# Design review: a nanobody against polynucleotide kinase

The target was polynucleotide kinase, an enzyme that phosphorylates the 5′ ends of nucleic acids. The sequence used may represent a single domain.

Target sequence: MGWIGVDLDGTLAQYKSGQGSAIGKPVPQMAKRVTTWCKEKKEVRIFTARAETLKGRRDVERWLKDNGFPALVVTNIKDSDMSELWDDKAIRVVKNSGQPCKGCAGNSQFHHTESQSFLTNC

Starting nanobody: EVQLVESGGGLVQAGGSLRLSCAASGFTFSGSPMGWYRQAPGKQRVVVASILNRFYIEYPDSVKGRFTISRDNAKNTVYLQMNSLKPEDTAVYYCAKELLGYDGAVDHWGQGTQVTVSS

The predicted pose of the binder on its target:
């Protein structure tokens, strides 16, 4: 069983334009989901661009502790053991099709035109 | 060395309230699941409250609405507020450091504190 990647800004932490380097408050439903996975011994990693620097990673680790989460791995590196990714900026691509799912396709800033008849459900 | 020291037990009349405290040391407290368990004479030790953080708190139906678990990560302390106490709540109450896991296994126990509820 692989690990679950959870993005921070906009996914686990509230994100608002103009907040600078600060990390927002936990998003309650996502925080409950992550905490429940940890209680079930599922491996959760925070998958975030903030891990590009040592300071960024330390800030996320401190944020996790301050909000009562277990110590989770903080990384910006995807490996072959990542089984799922939870990310507000993700567009799900249906395996081997090149097609985004219908639920995600309308959210893309860069995906412009496909007939709805060719899209698959998420 | 993990240490859990309960306090706040005692004798109380039915309908009364009591607050238990558990001082914890010897481990990283924030992010560690904690619980309160109780054991009545001749009975098995059973969970009455579990907490990891404000997003994960659980109670069995027998105490839901009457008992409240909380934690103060700055003081490394877990609390159990017990309201509307009944004679059947009479037991030794234990603070527990739980393991992360589906089965709710306990890593360490406190010494216990007696709670006696008289009619």
């Amino acid at each position: 069983m692989g690990w679950i990647g959870v993005d921070l800004d906009g996914t686990l932490a509230q994100y608002k334009s103009g907040q600078g380097s600060a990390i927002g408050k936990p998003v309650p439903q996502m925080a409950k989901r992550v905490t429940t996975w940890c209680k079930e011994k599922k491996e959760v990693r925070i998958f975030t661009a903030r891990a590009e620097t040592l300071k960024g990673r330390r800030d996320v680790e401190r944020w996790l502790k301050d909000n009562g989460f277990p110590a989770l791995v903080v990384t910006n590196i995807k490996d072959s053991d990542m089984s799922e990714l939870w990310d507000d900026k993700a567009i799900r691509v249906v395996k081997n099709s090149g097609q985004p799912c219908k639920g995600c396709a309308g959210n893309s800033q860069f995906h412009h035109t496909e007939s709805q008849s060719f899209l698959t459900n998420c | 060395e993990v240490q859990l020291v309960e306090s706040g037990g005692g004798l109380v009349q039915a309908g009364g309230s009591l607050r238990l405290s558990c001082a914890a040391s010897g481990f990283t407290f924030s992010g560690s699941p904690m619980g309160w368990y109780r054991q009545a004479p001749g009975k098995q030790r059973v969970v009455v409250a579990s907490i990891l953080n404000r997003f994960y708190i659980e109670y069995p139906d027998s105490v839901k609405g009457r008992f409240t678990i909380s934690r103060d990560n700055a003081k490394n302390t877990v609390y159990l507020q017990m309201n509307s106490l009944k004679p059947e709540d009479t037991a030794v109450y234990y603070c527990a450091k739980e393991l992360l896991g589906y089965d709710g296994a306990v890593d360490h126990w406190g010494q216990g504190t007696q709670v006696t509820v008289s009619s």

Numbering is sequential along each chain, with no antibody scheme. The target site comprised the helical residues Pro28, Ala31, Lys32, Thr35, Cys38, Lys39, Glu40, Lys65 and Asn67, and the loop residues Pro26, Lys41, Gly68, Phe69 and Pro70. Every structure and binding effect described here was computed rather than measured.

Each variant was made by editing the running best, initially the starting nanobody, and was compared with it.

## 1. Position 52

Asparagine in place of Leu52, in CDR2, was a predicted loss for binding. The leucine had rested against target Thr35 and Pro70, whereas the variant could not be placed reliably. A polar amide probably suited the threonine methyl group and proline ring less well.

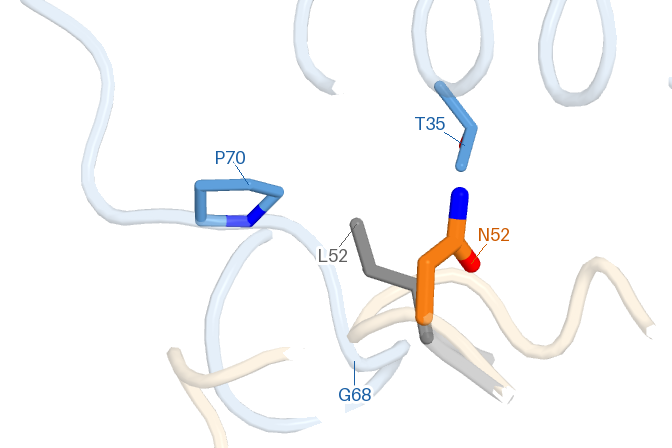
Asparagine (orange) in place of Leu52 (gray), overlaid on the earlier pose, with target Thr35, Gly68 and Pro70 in blue. Here and below, any dashes link polar atoms that lie close in one sampled model; the text counts only contacts that most of the models share.

## 2. Positions 52 and 55

With threonine in place of Leu52 and isoleucine in place of Phe55, both in CDR2, the predicted binding outlook was negative. Beside the leucine's patch, the phenylalanine had covered target Pro26, Pro28, Ala31 and Lys32. No dependable complex emerged. The smaller side chains may have left gaps, but neither edit could be blamed alone.

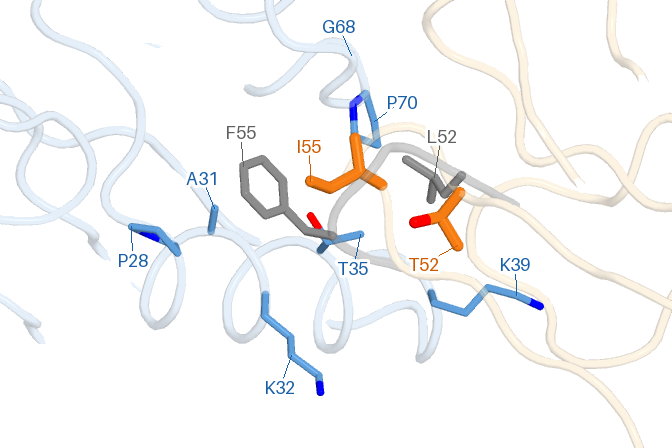
Threonine and isoleucine in place of Leu52 and Phe55, overlaid on the earlier pose near target Pro28, Ala31, Thr35 and Pro70.

## 3. Positions 30 and 54

For glutamate in place of Ser30 and serine in place of Arg54, computed binding was about unaltered. In CDR1, Ser30's hydrogen bond to the backbone of target Lys65 gave way to packing against that residue. In CDR2, Arg54 had only grazed target Pro26 and Asn67, and serine made no lasting contact. Neither edit was kept.

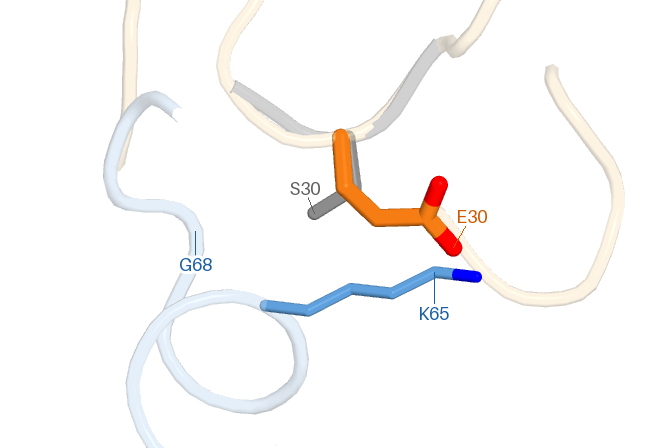
Glutamate in place of Ser30, with target Lys65 and Gly68.

## 4. Position 55

Arginine in place of Phe55 was a modelled loss for binding. The variant's position on the target became uncertain. Where the ring had met target Pro26, Pro28, Ala31 and Lys32, a positive charge probably fitted poorly among nonpolar surfaces and a lysine.

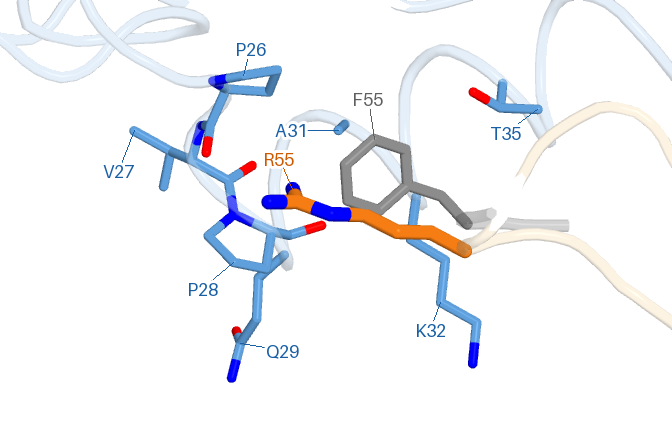
Arginine in place of Phe55, overlaid on the earlier pose near target Pro26, Pro28, Ala31 and Lys32.

## 5. Position 98

With arginine in place of Glu98, in CDR3, the computed outlook for binding was negative. The glutamate had lightly touched target Lys39, and the variant found no convincing placement. Repulsion from that lysine may have contributed, at least with CDR3 as it then stood.

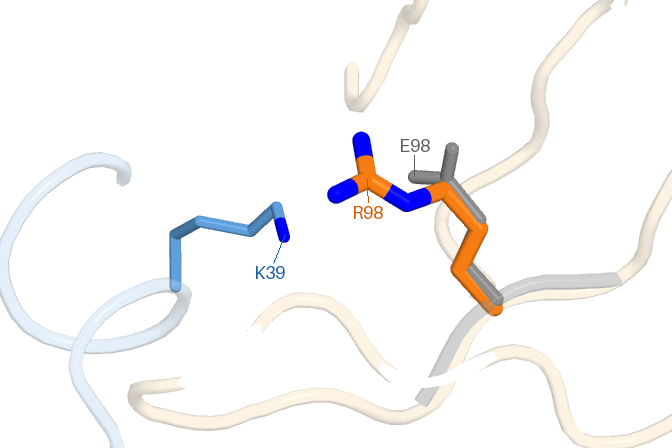
Arginine in place of Glu98, overlaid on the earlier pose beside target Lys39.

## 6. Position 53

Aspartate in place of Asn53, in CDR2, was computed to weaken binding. The asparagine had hydrogen-bonded to target Thr35 and the backbone of target Gly68, also packing against the glycine. The variant's binding mode was unresolved. Aspartate has a similar shape but is charged and lacks the amide's hydrogen-bond donor, either of which could explain the loss.

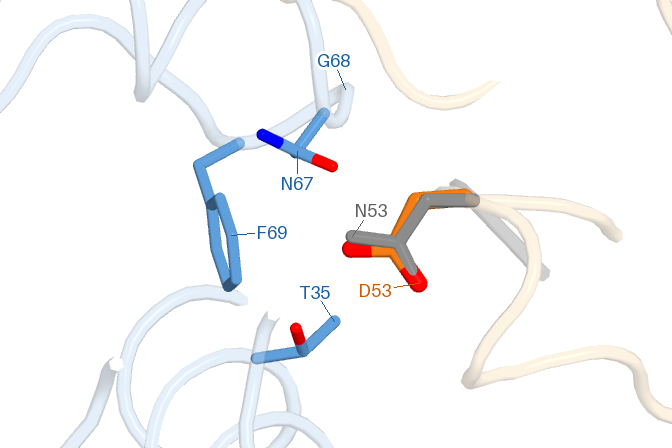
Aspartate in place of Asn53, overlaid on the earlier pose near target Thr35 and Gly68.

## 7. Positions 55 and 56

Threonine in place of Phe55 with glycine in place of Tyr56 was a predicted loss for binding. Both CDR2 rings had lain against the target, the phenylalanine around Ala31 and the tyrosine along Thr35, Thr36 and Lys39. Without them, no reliable arrangement appeared, plausibly because too much packing surface was gone.

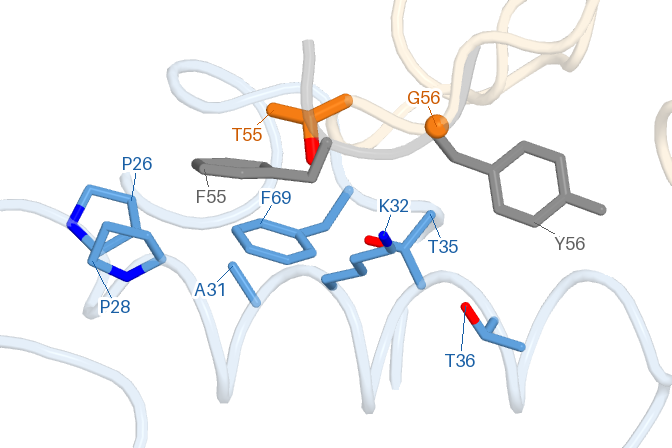
Threonine and glycine in place of Phe55 and Tyr56, overlaid on the earlier pose near target Pro28, Ala31, Thr35 and Thr36.

## 8. Position 101

With aspartate in place of Gly101, in CDR3, the predicted binding outlook was neutral. The glycine's backbone hydrogen bonds to target Lys39 disappeared. Instead, the aspartate leaned on target Lys41 and binder Leu52 reached target Lys39, perhaps compensating. The edit was not kept.

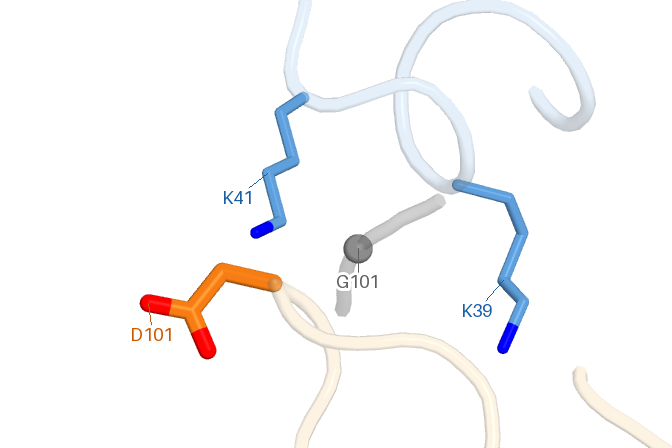
Aspartate in place of Gly101, with target Lys39 and Lys41.

## 9. Position 56

For proline in place of Tyr56, computed binding was weaker. The tyrosine had lined target Thr35, Thr36 and Lys39, and the variant had no trustworthy placement. Proline removed that aromatic surface and may also have distorted CDR2. The starting nanobody remained the running best.

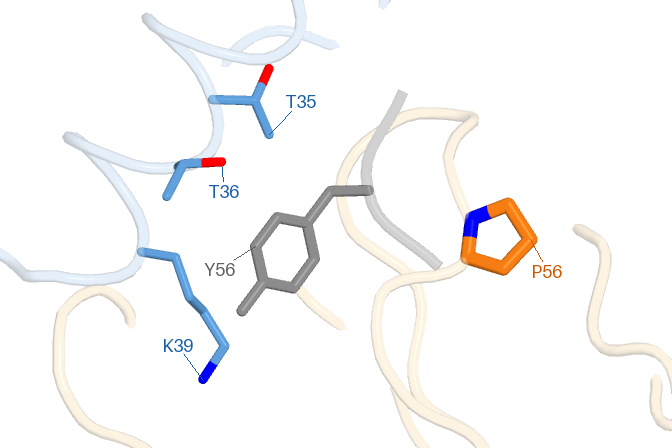
Proline in place of Tyr56, overlaid on the earlier pose near target Thr35, Thr36 and Lys39.

## 10. Position 54

Isoleucine in place of Arg54 was a predicted gain for binding and was carried forward. The arginine had brushed target Pro26 and Asn67, while isoleucine made no persistent contact, so the contacts did not explain the gain. Simply removing the charge was a doubtful explanation, since serine here had brought no benefit in variant 3, albeit alongside another edit.

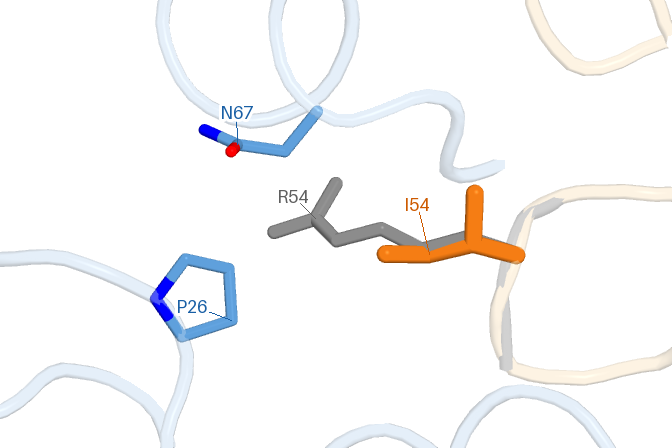
Isoleucine in place of Arg54, with target Pro26 and Asn67.

## 11. Position 33

With leucine in place of Pro33, in CDR1, the modelled binding outlook was positive, and the edit joined the running best. Proline had scarcely reached target Lys39, whereas leucine packed against it, plausibly along the lysine's hydrocarbon stem. A salt bridge to that lysine shifted from binder Glu98 to binder Asp103, and binder Tyr56 lost contact with target Thr36.

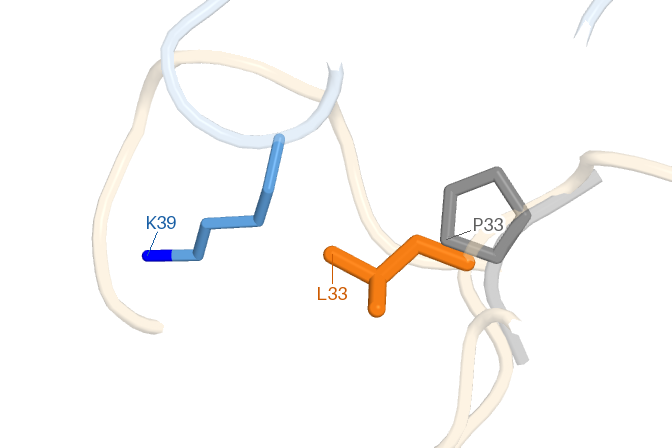
Leucine in place of Pro33, with target Lys39.

## 12. Positions 98 and 102

For arginine in place of Glu98 together with aspartate in place of Tyr102, computed binding was tighter, and both CDR3 edits were kept. In the running best, neither old residue had touched the target consistently. Binder Asp102 took over from Asp103 in forming a salt bridge with target Lys39, and binder Gly101 gained a backbone hydrogen bond to the same lysine.

Binder Arg98, however, put a like charge near that lysine, and had fared worse alone in variant 5. The aspartate may have offset it, but the background had also changed, so neither edit could be credited separately.

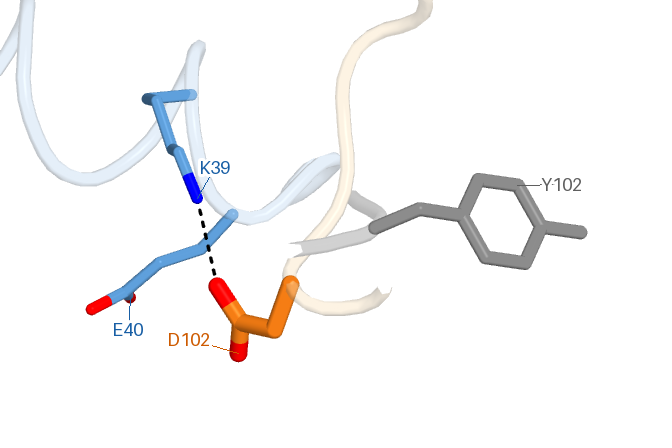
Aspartate in place of Tyr102, with target Lys39 and Glu40.

## 13. Position 102

Proline in place of Asp102 was predicted to be binding-neutral and was not adopted. The salt bridge gave way to faint contact with target Lys39 and Glu40, while binder Leu52 gained packing against that lysine. The bridge therefore appeared replaceable.

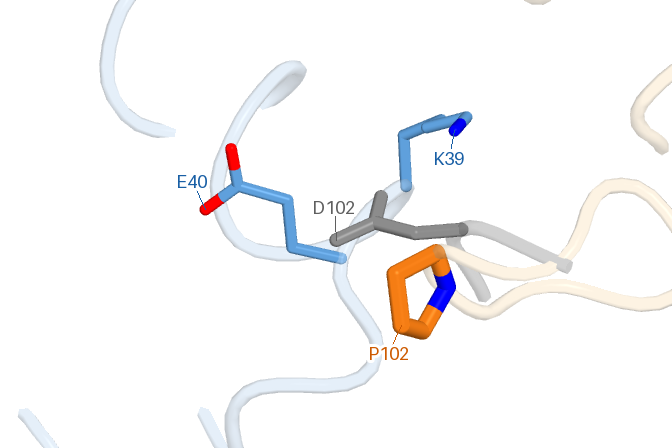
Proline in place of Asp102, with target Lys39 and Glu40.

## 14. Position 55

With tryptophan in place of Phe55, the predicted binding outlook was positive, and the variant became the running best. On the target, the new ring kept Pro26, Ala31 and Lys32, gave up Pro28, and reached Thr35 and Phe69. A broader aromatic face probably filled this patch better, consistent with the losses in variants carrying smaller or charged residues here.

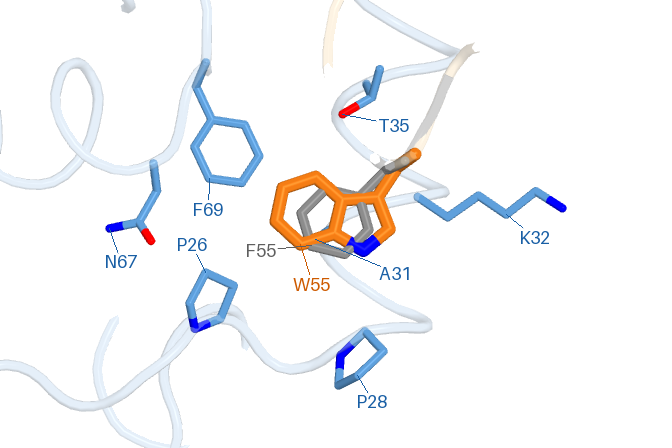
Tryptophan in place of Phe55, with target Pro26, Ala31, Lys32, Thr35 and Phe69.

## 15. Position 30

For phenylalanine in place of Ser30, computed binding was far weaker, so serine stayed. Packing against target Lys65 replaced the hydrogen bond to its backbone, and binder Leu100 lost contact with target Cys38. Variant 3 had lost the same bond without evident cost, suggesting that the rigid, bulky ring disturbed the wider fit.

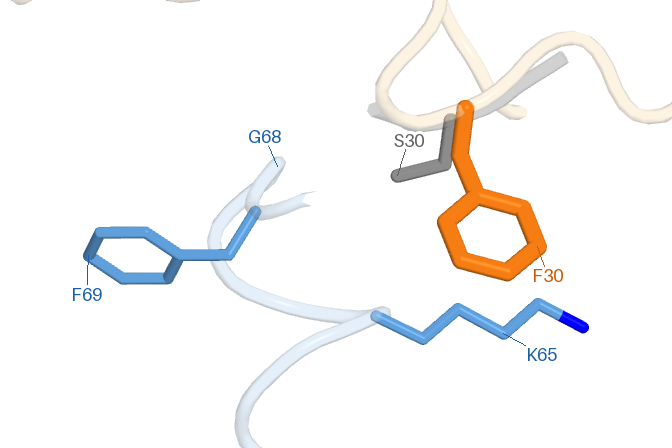
Phenylalanine in place of Ser30, with target Lys65, Gly68 and Phe69.

## The best design and what the predictions favored

Variant 14 was the best overall, with a confidently modelled interface and far better predicted binding than the start. It carried the new residues Leu33, Ile54, Trp55, Arg98 and Asp102.

Final nanobody: EVQLVESGGGLVQAGGSLRLSCAASGFTFSGSLMGWYRQAPGKQRVVVASILNIWYIEYPDSVKGRFTISRDNAKNTVYLQMNSLKPEDTAVYYCAKRLLGDDGAVDHWGQGTQVTVSS

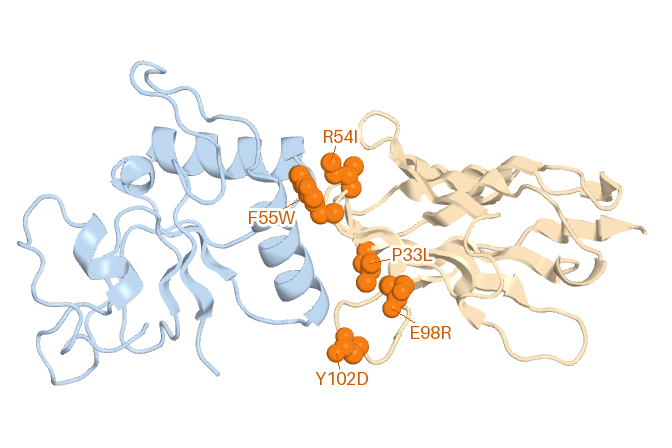
The final complex, with the target pale blue, the binder pale orange and the changed side chains as orange spheres.

The predictions favored a binder anchored by CDR2: nonpolar leucine at 52, hydrogen-bonding asparagine at 53, a large aromatic at 55 and tyrosine at 56, all gathered around target Thr35. Isoleucine was favored at binder position 54 for reasons the contacts left open.

They also favored surrounding target Lys39, with aliphatic packing from binder position 33 and backbone hydrogen bonds and an acidic side chain from CDR3, although binder positions 101 and 102 each tolerated a substitution. Serine suited binder position 30.

The binder edits to avoid, by these predictions, were a bulky ring at 30, polar residues at 52, an acid at 53, smaller or charged residues at 55, removal of the ring at 56, and arginine at 98 without accompanying changes.